Client: The target is the head-tail connector protein from Bacillaceae: MKDDLLTLCKRQLRFEIDESDQDEDLNFLIESTKEELIKSGVEDDESKMYKRLVVLMVQKAYEGEETPKNLDKSIQALILKLKSW

The starting binder is a nanobody, numbered sequentially along its chain: QVQLVESGGGSVQAGGSLRLSCAASGVTGRIVYMGWFRQAPGKQREFVAAIIIRFGGPYYADSVKGRFTITRDNAKNTMYLQMDSLKPEDTAVYYCNAFVSLRGKRGKTYWGQGTQVTVSS

This is the structural model for those sequences.
Amino acid sequence: MKDDLLTLCKRQLRFEIDESDQDEDLNFLIESTKEELIKSGVEDDESKMYKRLVVLMVQKAYEGEETPKNLDKSIQALILKLKSW
Amino acid sequence: QVQLVESGGGSVQAGGSLRLSCAASGVTGRIVYMGWFRQAPGKQREFVAAIIIRFGGPYYADSVKGRFTITRDNAKNTMYLQMDSLKPEDTAVYYCNAFVSLRGKRGKTYWGQGTQVTVSS
């Protein structure tokens, strides 16, 4: 079964899955990311590709300027593939 | 130690304006986001507005969109909430918060002590 976004974000950030003391902050980042993606023309289609995009953007917000450069390229590629034009 | 200090609260009549400030000091990590929440007597704390640093854009609760404006002074780790067209239902204690991530460690949320905003009809 597919994991939810909170679980996927915890794995990407290397948190322990059963640790919950940052859940409210992570959920806030997830929901804010979805809102940002709507502004970019990307709506939640529940696909694995969309979930991957959200996870990478949450990682970008969380890790700040220490984000690997290839992360930005992956985000841009996913945005282009998911846009409805 | 991270400390958040709110200021700018007070009493105004409906239709008036207030500007809240939140100054962050002692930050040794990276601020991921800063935000404002409010709590009216007998009610749950509710989200008002936030800035996610890497995204740049502000986020607002529906109840305040078009009336409140959140901004940040990048140089001073200070956040502002301009509250216009105030209504009696905006009466609450306003808290700022900051979610700070530390290199190699879990993040942590810090809260200010709150500032009272009272809007009379």

Consultant: All structures and binding effects here are computed predictions, not laboratory measurements.

Client: Suppose Y33->K in CDR1, with R106->T and G107->D in CDR3, were introduced into the binder. What would happen to its binding?

Consultant: It would probably weaken. Originally, Y33 lies against target D25 and F28, R106 forms salt bridges with target E19 and D21, and G107's backbone hydrogen-bonds to target Q22 and Y62. The variant cannot be placed reliably, so no edit can be singled out. The starting design remains the running best.

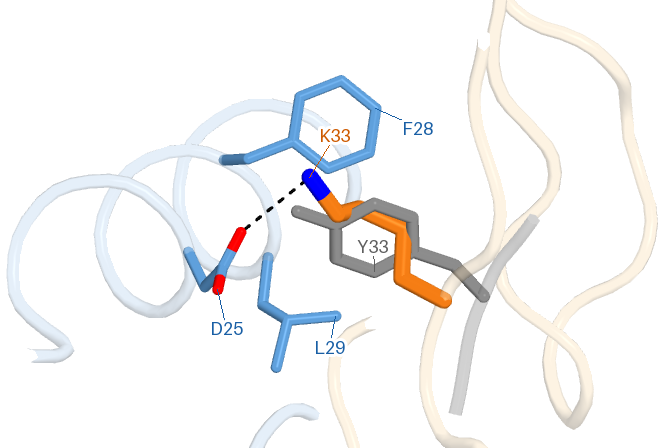
Y33->K beside target D25, F28 and L29, with the old side chain gray, the new one orange and target residues blue. In every panel, a dashed line is a polar contact in that particular model; some don't hold up in repeat predictions, and the text doesn't count them.

Client: Is binding lower or higher after R54->A in CDR2?

Consultant: Higher, by prediction. R54 touches target A61 and hydrogen-bonds to the backbone of G64, but sits near the target's positively charged K60. Alanine keeps only the A61 contact, so relief from charge repulsion may outweigh what is lost. This becomes the running best.

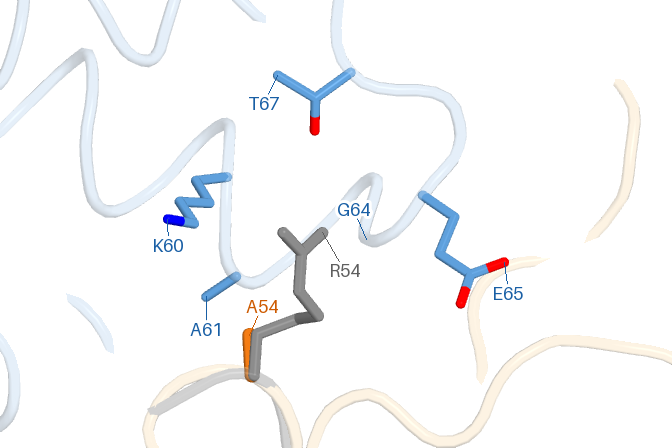
R54->A with target K60, A61 and G64.

Client: Is F55->A, also in CDR2, expected to increase affinity?

Consultant: No; a decrease is expected. F55 covers target T33, E36, M57 and A61, whereas alanine makes no lasting contact. That patch seems to need a large side chain, and F55 stays.

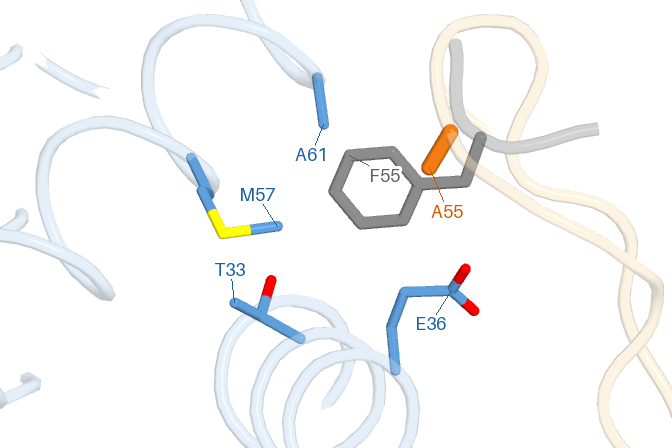
F55->A with target T33, E36, M57 and A61.

Client: Do Y33->N, F55->G and S101->T, one in each CDR, make the binder stickier?

Consultant: No, it is predicted to be far less sticky. The edits remove the rings resting on target F28 and M57 and alter the serine touching target Y62. No dependable arrangement emerges, so blaming the lost rings is only an inference. None is kept.

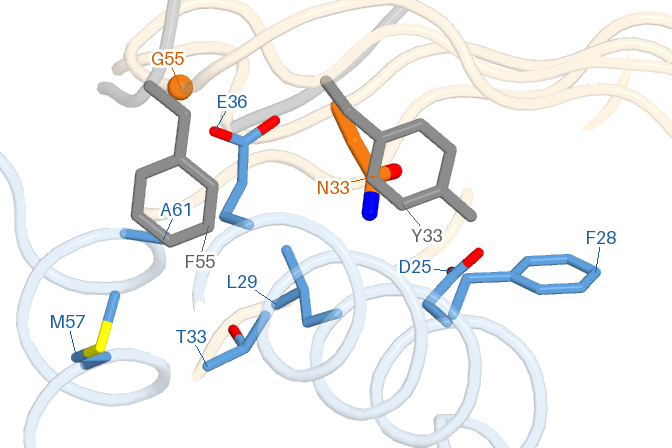
Y33->N and F55->G with target D25, F28, M57 and A61.

Client: Judge the variant with I52->V and F55->W in CDR2 and S101->K in CDR3: does binding drop?

Consultant: No, predicted binding climbs. Valine keeps isoleucine's contacts with target F28 and L29. Tryptophan still covers target E36, M57 and A61, though not T33. Lysine stays against target Y62 and adds a salt bridge with E66, which the binder's R103 and G104 now also touch. The charge pairing plausibly helps, but credit belongs to the set, and all three enter the running best.

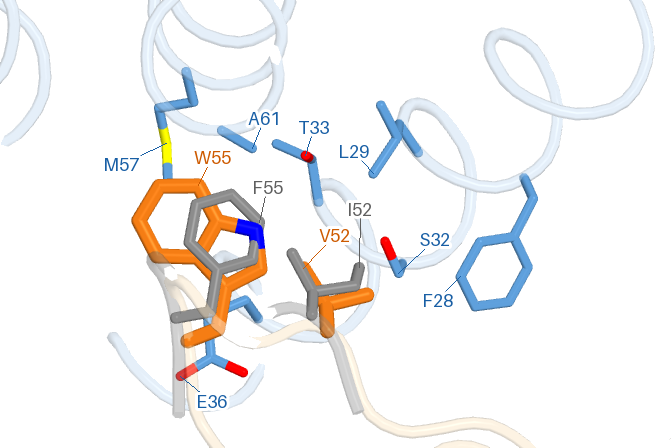
F55->W and I52->V with target F28, L29, E36, M57 and A61.

Client: What would happen with G107->T in CDR3?

Consultant: Binding would probably weaken greatly. Threonine touches target Q22 and Y62, but glycine's backbone hydrogen bonds to them go, and neighboring loop residues lose hold of target E66 and R14. A side chain that branches right beside the backbone may fit badly here. The edit is dropped.

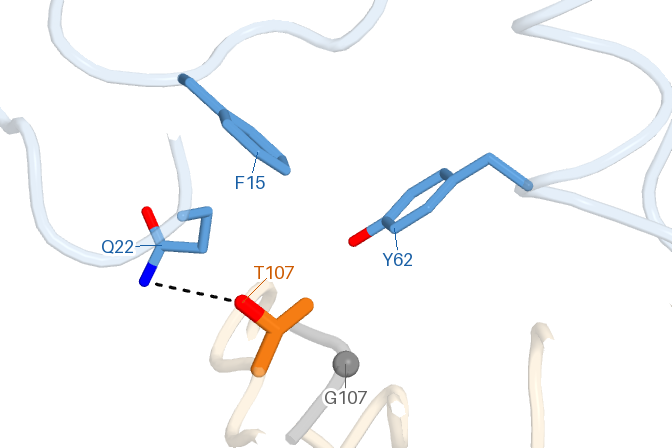
G107->T with target F15, Q22 and Y62.

Client: Is binding lower or higher after Y59->E in CDR2, with K101->D and R106->V in CDR3?

Consultant: Lower, the prediction says. Glutamate hydrogen-bonds to target S32 but gives up tyrosine's contacts with E35 and E36. Aspartate hydrogen-bonds to target Y62 but loses the E66 salt bridge, and valine touches target F15 and Q22 but loses the bridge to E19. Making the binder more negative probably suits this acidic surface poorly. The running best stands.

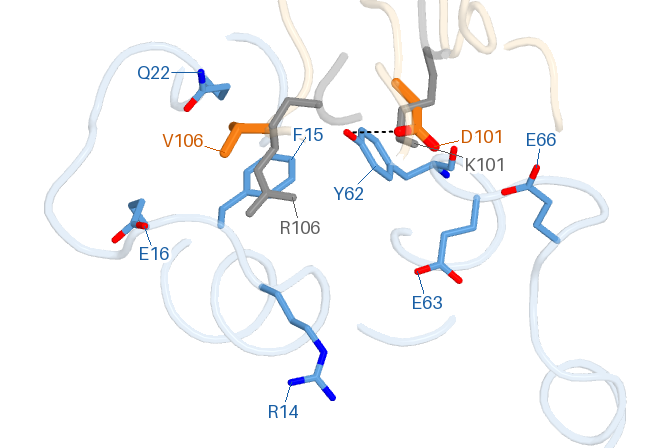
R106->V and K101->D with target F15, Q22, Y62 and E66.

Client: Is V32->W in CDR1 expected to increase affinity?

Consultant: No; a large decrease is expected. Valine nestles against target L29, and with tryptophan the complex has no trustworthy placement. The space may simply be too small for that ring system, so V32 stays.

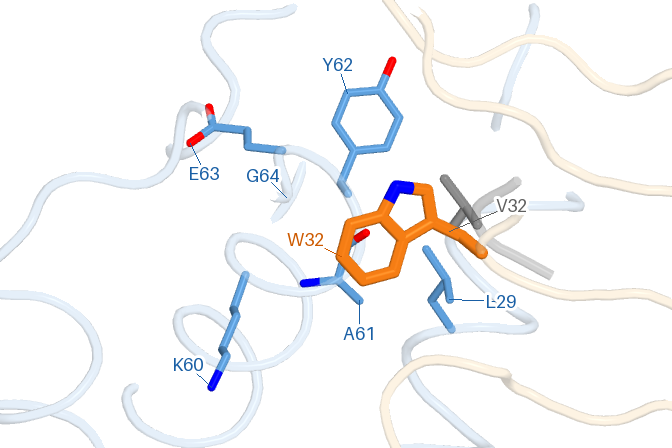
V32->W with target L29, A61 and Y62.

Client: Does Y33->R in CDR1 make the binder stickier?

Consultant: No, less sticky in the prediction. Tyrosine hydrogen-bonds to target D25 and lies against both D25 and F28. Arginine forms a salt bridge with D25 and still touches F28, yet that apparently cannot replace a flat ring with a well-placed hydroxyl. Y33 is retained.

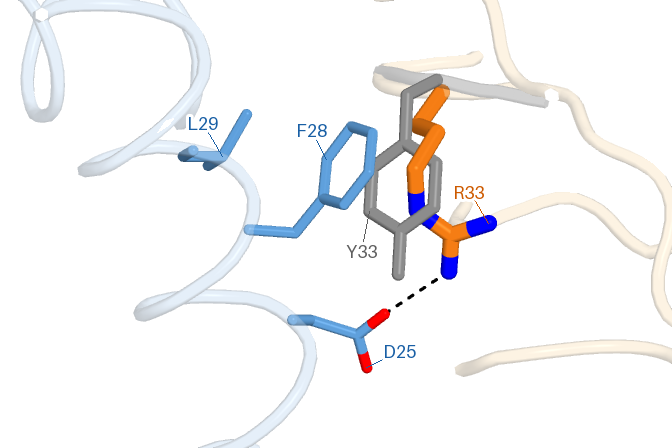
Y33->R with target D25, F28 and L29.

Client: Judge the G104->N variant in CDR3: does binding drop?

Consultant: No, predicted binding holds steady. Both residues hydrogen-bond to target E66 through their backbone, so the added side chain seems to contribute little. The running best is unchanged.

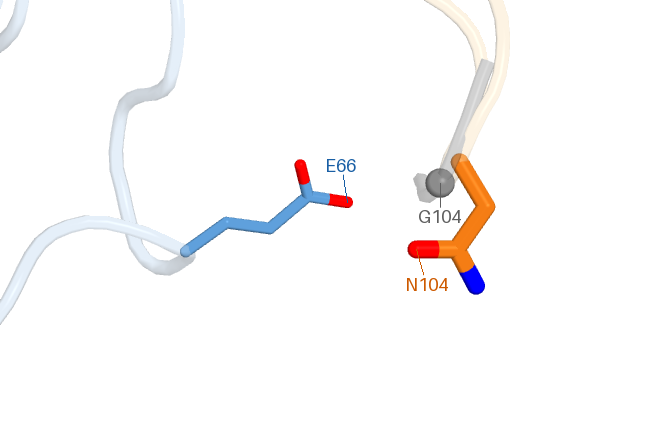
G104->N with target E66.

Client: Suppose T109->W were introduced in CDR3. What would happen?

Consultant: Binding would probably fall sharply. Tryptophan hydrogen-bonds to target D25 as threonine does and also leans against it, while the binder's R106 loses some contact with target E19. These changes hardly explain so large a loss, though bulk may strain the loop. T109 stays.

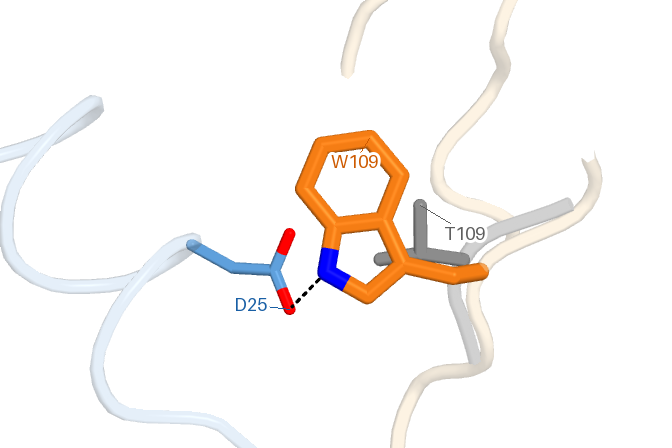
T109->W with target D25.

Client: Is binding lower or higher after Y59->R in CDR2?

Consultant: Neither; it is predicted to be essentially the same. Tyrosine touches target S32 and E35 and hydrogen-bonds to E36. Arginine trades that bond for one to S32 and a salt bridge with E35, while the binder's V52 loses target F28. The exchange looks even, and Y59 is kept.

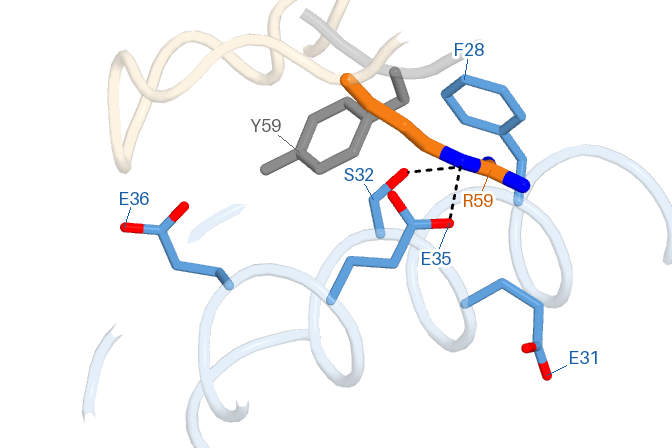
Y59->R with target S32, E35 and E36.

Client: Is G107->N in CDR3 expected to increase affinity?

Consultant: No real change is expected. Asparagine touches and hydrogen-bonds to target Q22 and Y62, the partners of glycine's backbone. The loop loses contacts with target E66 and R14 just as with threonine, so those losses alone cannot explain threonine's result. The position can evidently take a side chain, but this edit is not carried forward.

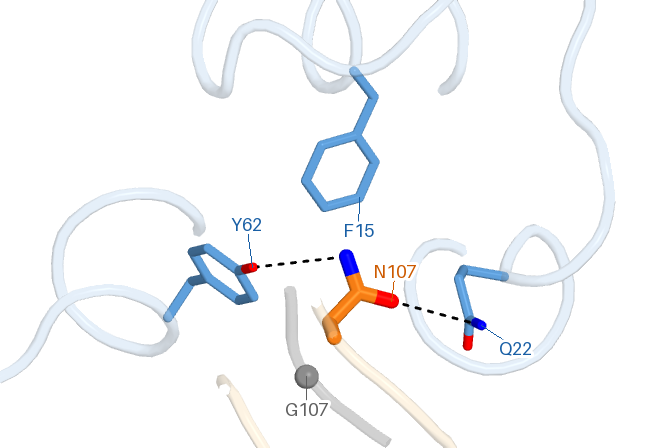
G107->N with target F15, Q22 and Y62.

Client: Does G107->R make the binder stickier?

Consultant: Yes, it is predicted to be stickier. Where glycine offers only backbone bonds, arginine stretches along target F15, Q22 and Y62, hydrogen-bonds to Q22 and forms a salt bridge with E19. Its reach and charge seem to outweigh the contacts that binder R103 and G104 lose with target E66. This is the new running best.

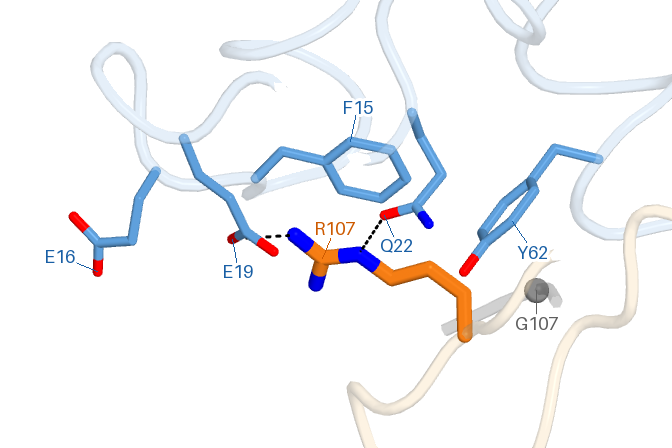
G107->R with target F15, E19, Q22 and Y62.

Client: Judge the F99->Y variant in CDR3: does binding drop?

Consultant: Yes, predicted binding drops steeply. Phenylalanine sits among target Q22, D25, L29 and Y62. Tyrosine gains a hydrogen bond to Q22 but loses L29, and the binder's T109 has less contact with target D25. The site may have little room for a polar hydroxyl, so F99 stays.

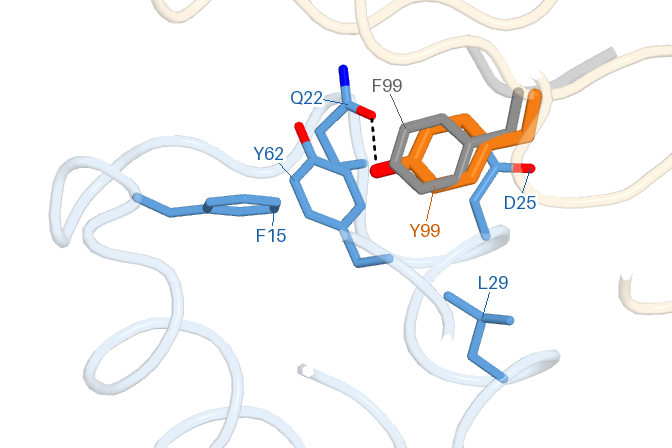
F99->Y with target Q22, D25, L29 and Y62.

Client: What would happen with R30->L and Y33->Q in CDR1, plus R107->V in CDR3?

Consultant: Binding would probably be much weaker. Leucine loses arginine's hydrogen bond to the backbone of target A61 and only grazes E63 and E66. Glutamine still engages target D25 and F28 but not L29. Valine keeps target F15 and Y62 but gives up E19 and Q22. Binder V32 and F99 also leave target L29, suggesting a loosened hydrophobic center, though the blame cannot be divided. The running best stands.

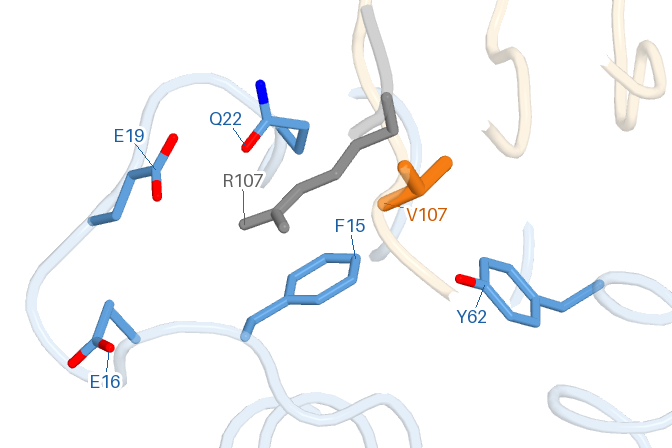
R107->V with target F15, E19, Q22 and Y62.

Client: Is binding lower or higher after R30->N in CDR1, P58->A in CDR2 and G104->K in CDR3?

Consultant: Higher, as predicted for the three together. Asparagine hydrogen-bonds to the backbone of target E63, replacing arginine's bond to A61 and contacts with E63 and G64. Alanine just brushes target K39, where proline has no stable contact, and position 104 has none before or after. Binder V32 gains target A61, and binder K101 gains a salt bridge with target E63, but the contacts do not clearly explain the improvement. All three join the running best.

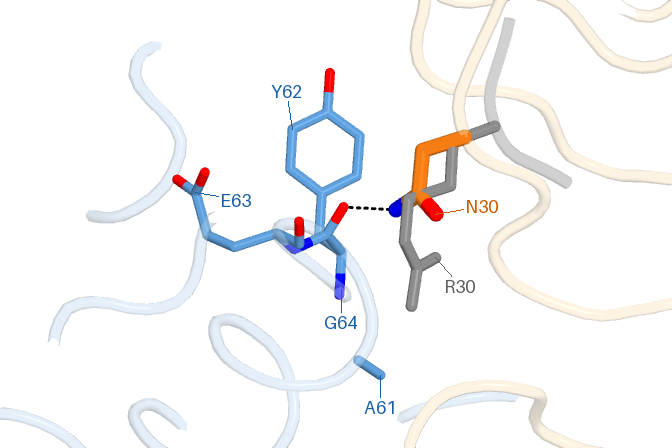
R30->N with target A61, E63 and G64.

Client: Are N97->L, F99->Y and K101->Y, all in CDR3, expected to increase affinity?

Consultant: No; a decrease is expected. Position 97 has no lasting target contact either way. Y99 hydrogen-bonds to target Y62 but loses Q22 and L29. Y101 touches target F15 and Y62 but forfeits lysine's salt bridges with E63 and E66. F99->Y is unfavorable on its own, so the other edits' effects are uncertain. None is kept.

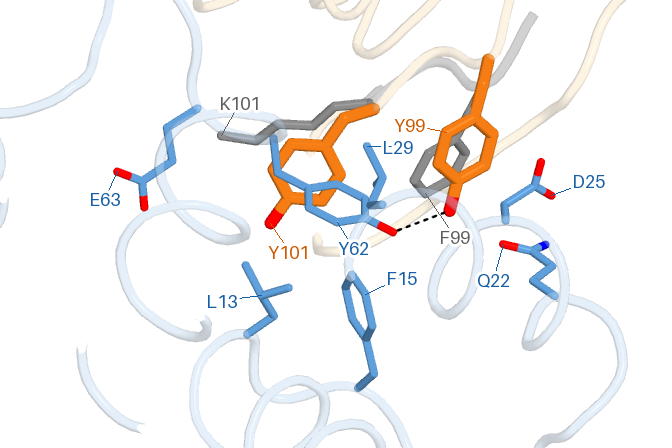
F99->Y and K101->Y with target F15, L29, Y62 and E63.

Client: Does F99->N make the binder stickier?

Consultant: No, far less sticky by prediction. Asparagine hydrogen-bonds to target Q22 and touches D25, but loses the ring's contacts with L29 and Y62. The salt bridges from binder K101 to target E66 and binder R107 to target E19 also disappear. As with tyrosine, a new hydrogen bond seems a poor exchange for a snug nonpolar fit, and F99 stays.

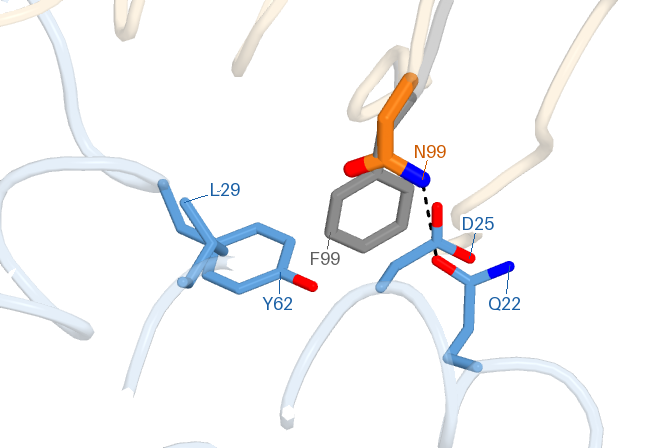
F99->N with target Q22, D25, L29 and Y62.

Client: Which design is best overall?

Consultant: The one carrying R30->N, I52->V, R54->A, F55->W, P58->A, S101->K, G104->K and G107->R. It is predicted to bind far better than the starting design, with a confidently modelled interface.

Its sequence is: QVQLVESGGGSVQAGGSLRLSCAASGVTGNIVYMGWFRQAPGKQREFVAAIVIAWGGAYYADSVKGRFTITRDNAKNTMYLQMDSLKPEDTAVYYCNAFVKLRKKRRKTYWGQGTQVTVSS

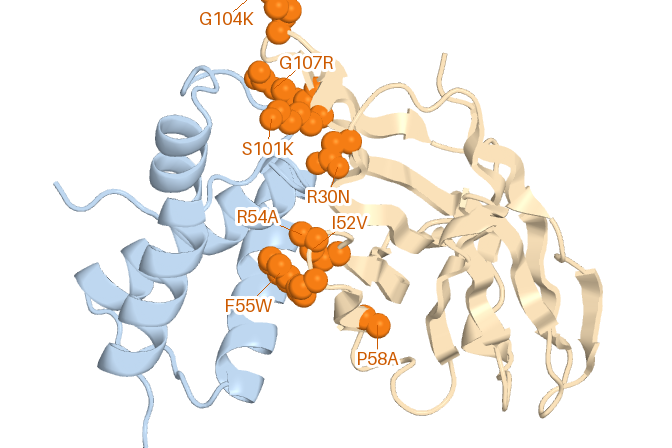
The whole final complex, with the target pale blue, the binder pale orange and side chains that differ from the start as orange spheres.

Client: What does this target want from a binder?

Consultant: The predictions favor a close hydrophobic fit around target F28, L29, A61 and Y62. On the binder, that means a compact V32, tyrosine at 33 to bond with target D25 as well, and phenylalanine at 99, supported by F47, A50 and V52 against target F28. Position 55 appears to need a large aromatic over target M57 and A61, and 109 is better as threonine than tryptophan beside target D25.

Around that center, the predictions favor positive charges that reach acidic partners: binder R107 to target E19 and, with less direct evidence, binder K101 to target E63 and E66. Binder position 59 accepts tyrosine or arginine, and 104 seems tolerant.

They disfavor arginine at binder position 54 near target K60, tryptophan at 32 or 109, a tiny residue at 55, polar replacements at 99 and losing the ring at 33. Threonine at 107 also fares badly, as do the combinations with valine there or with added acidic residues. A new hydrogen bond or salt bridge seems to help only when the surrounding fit survives.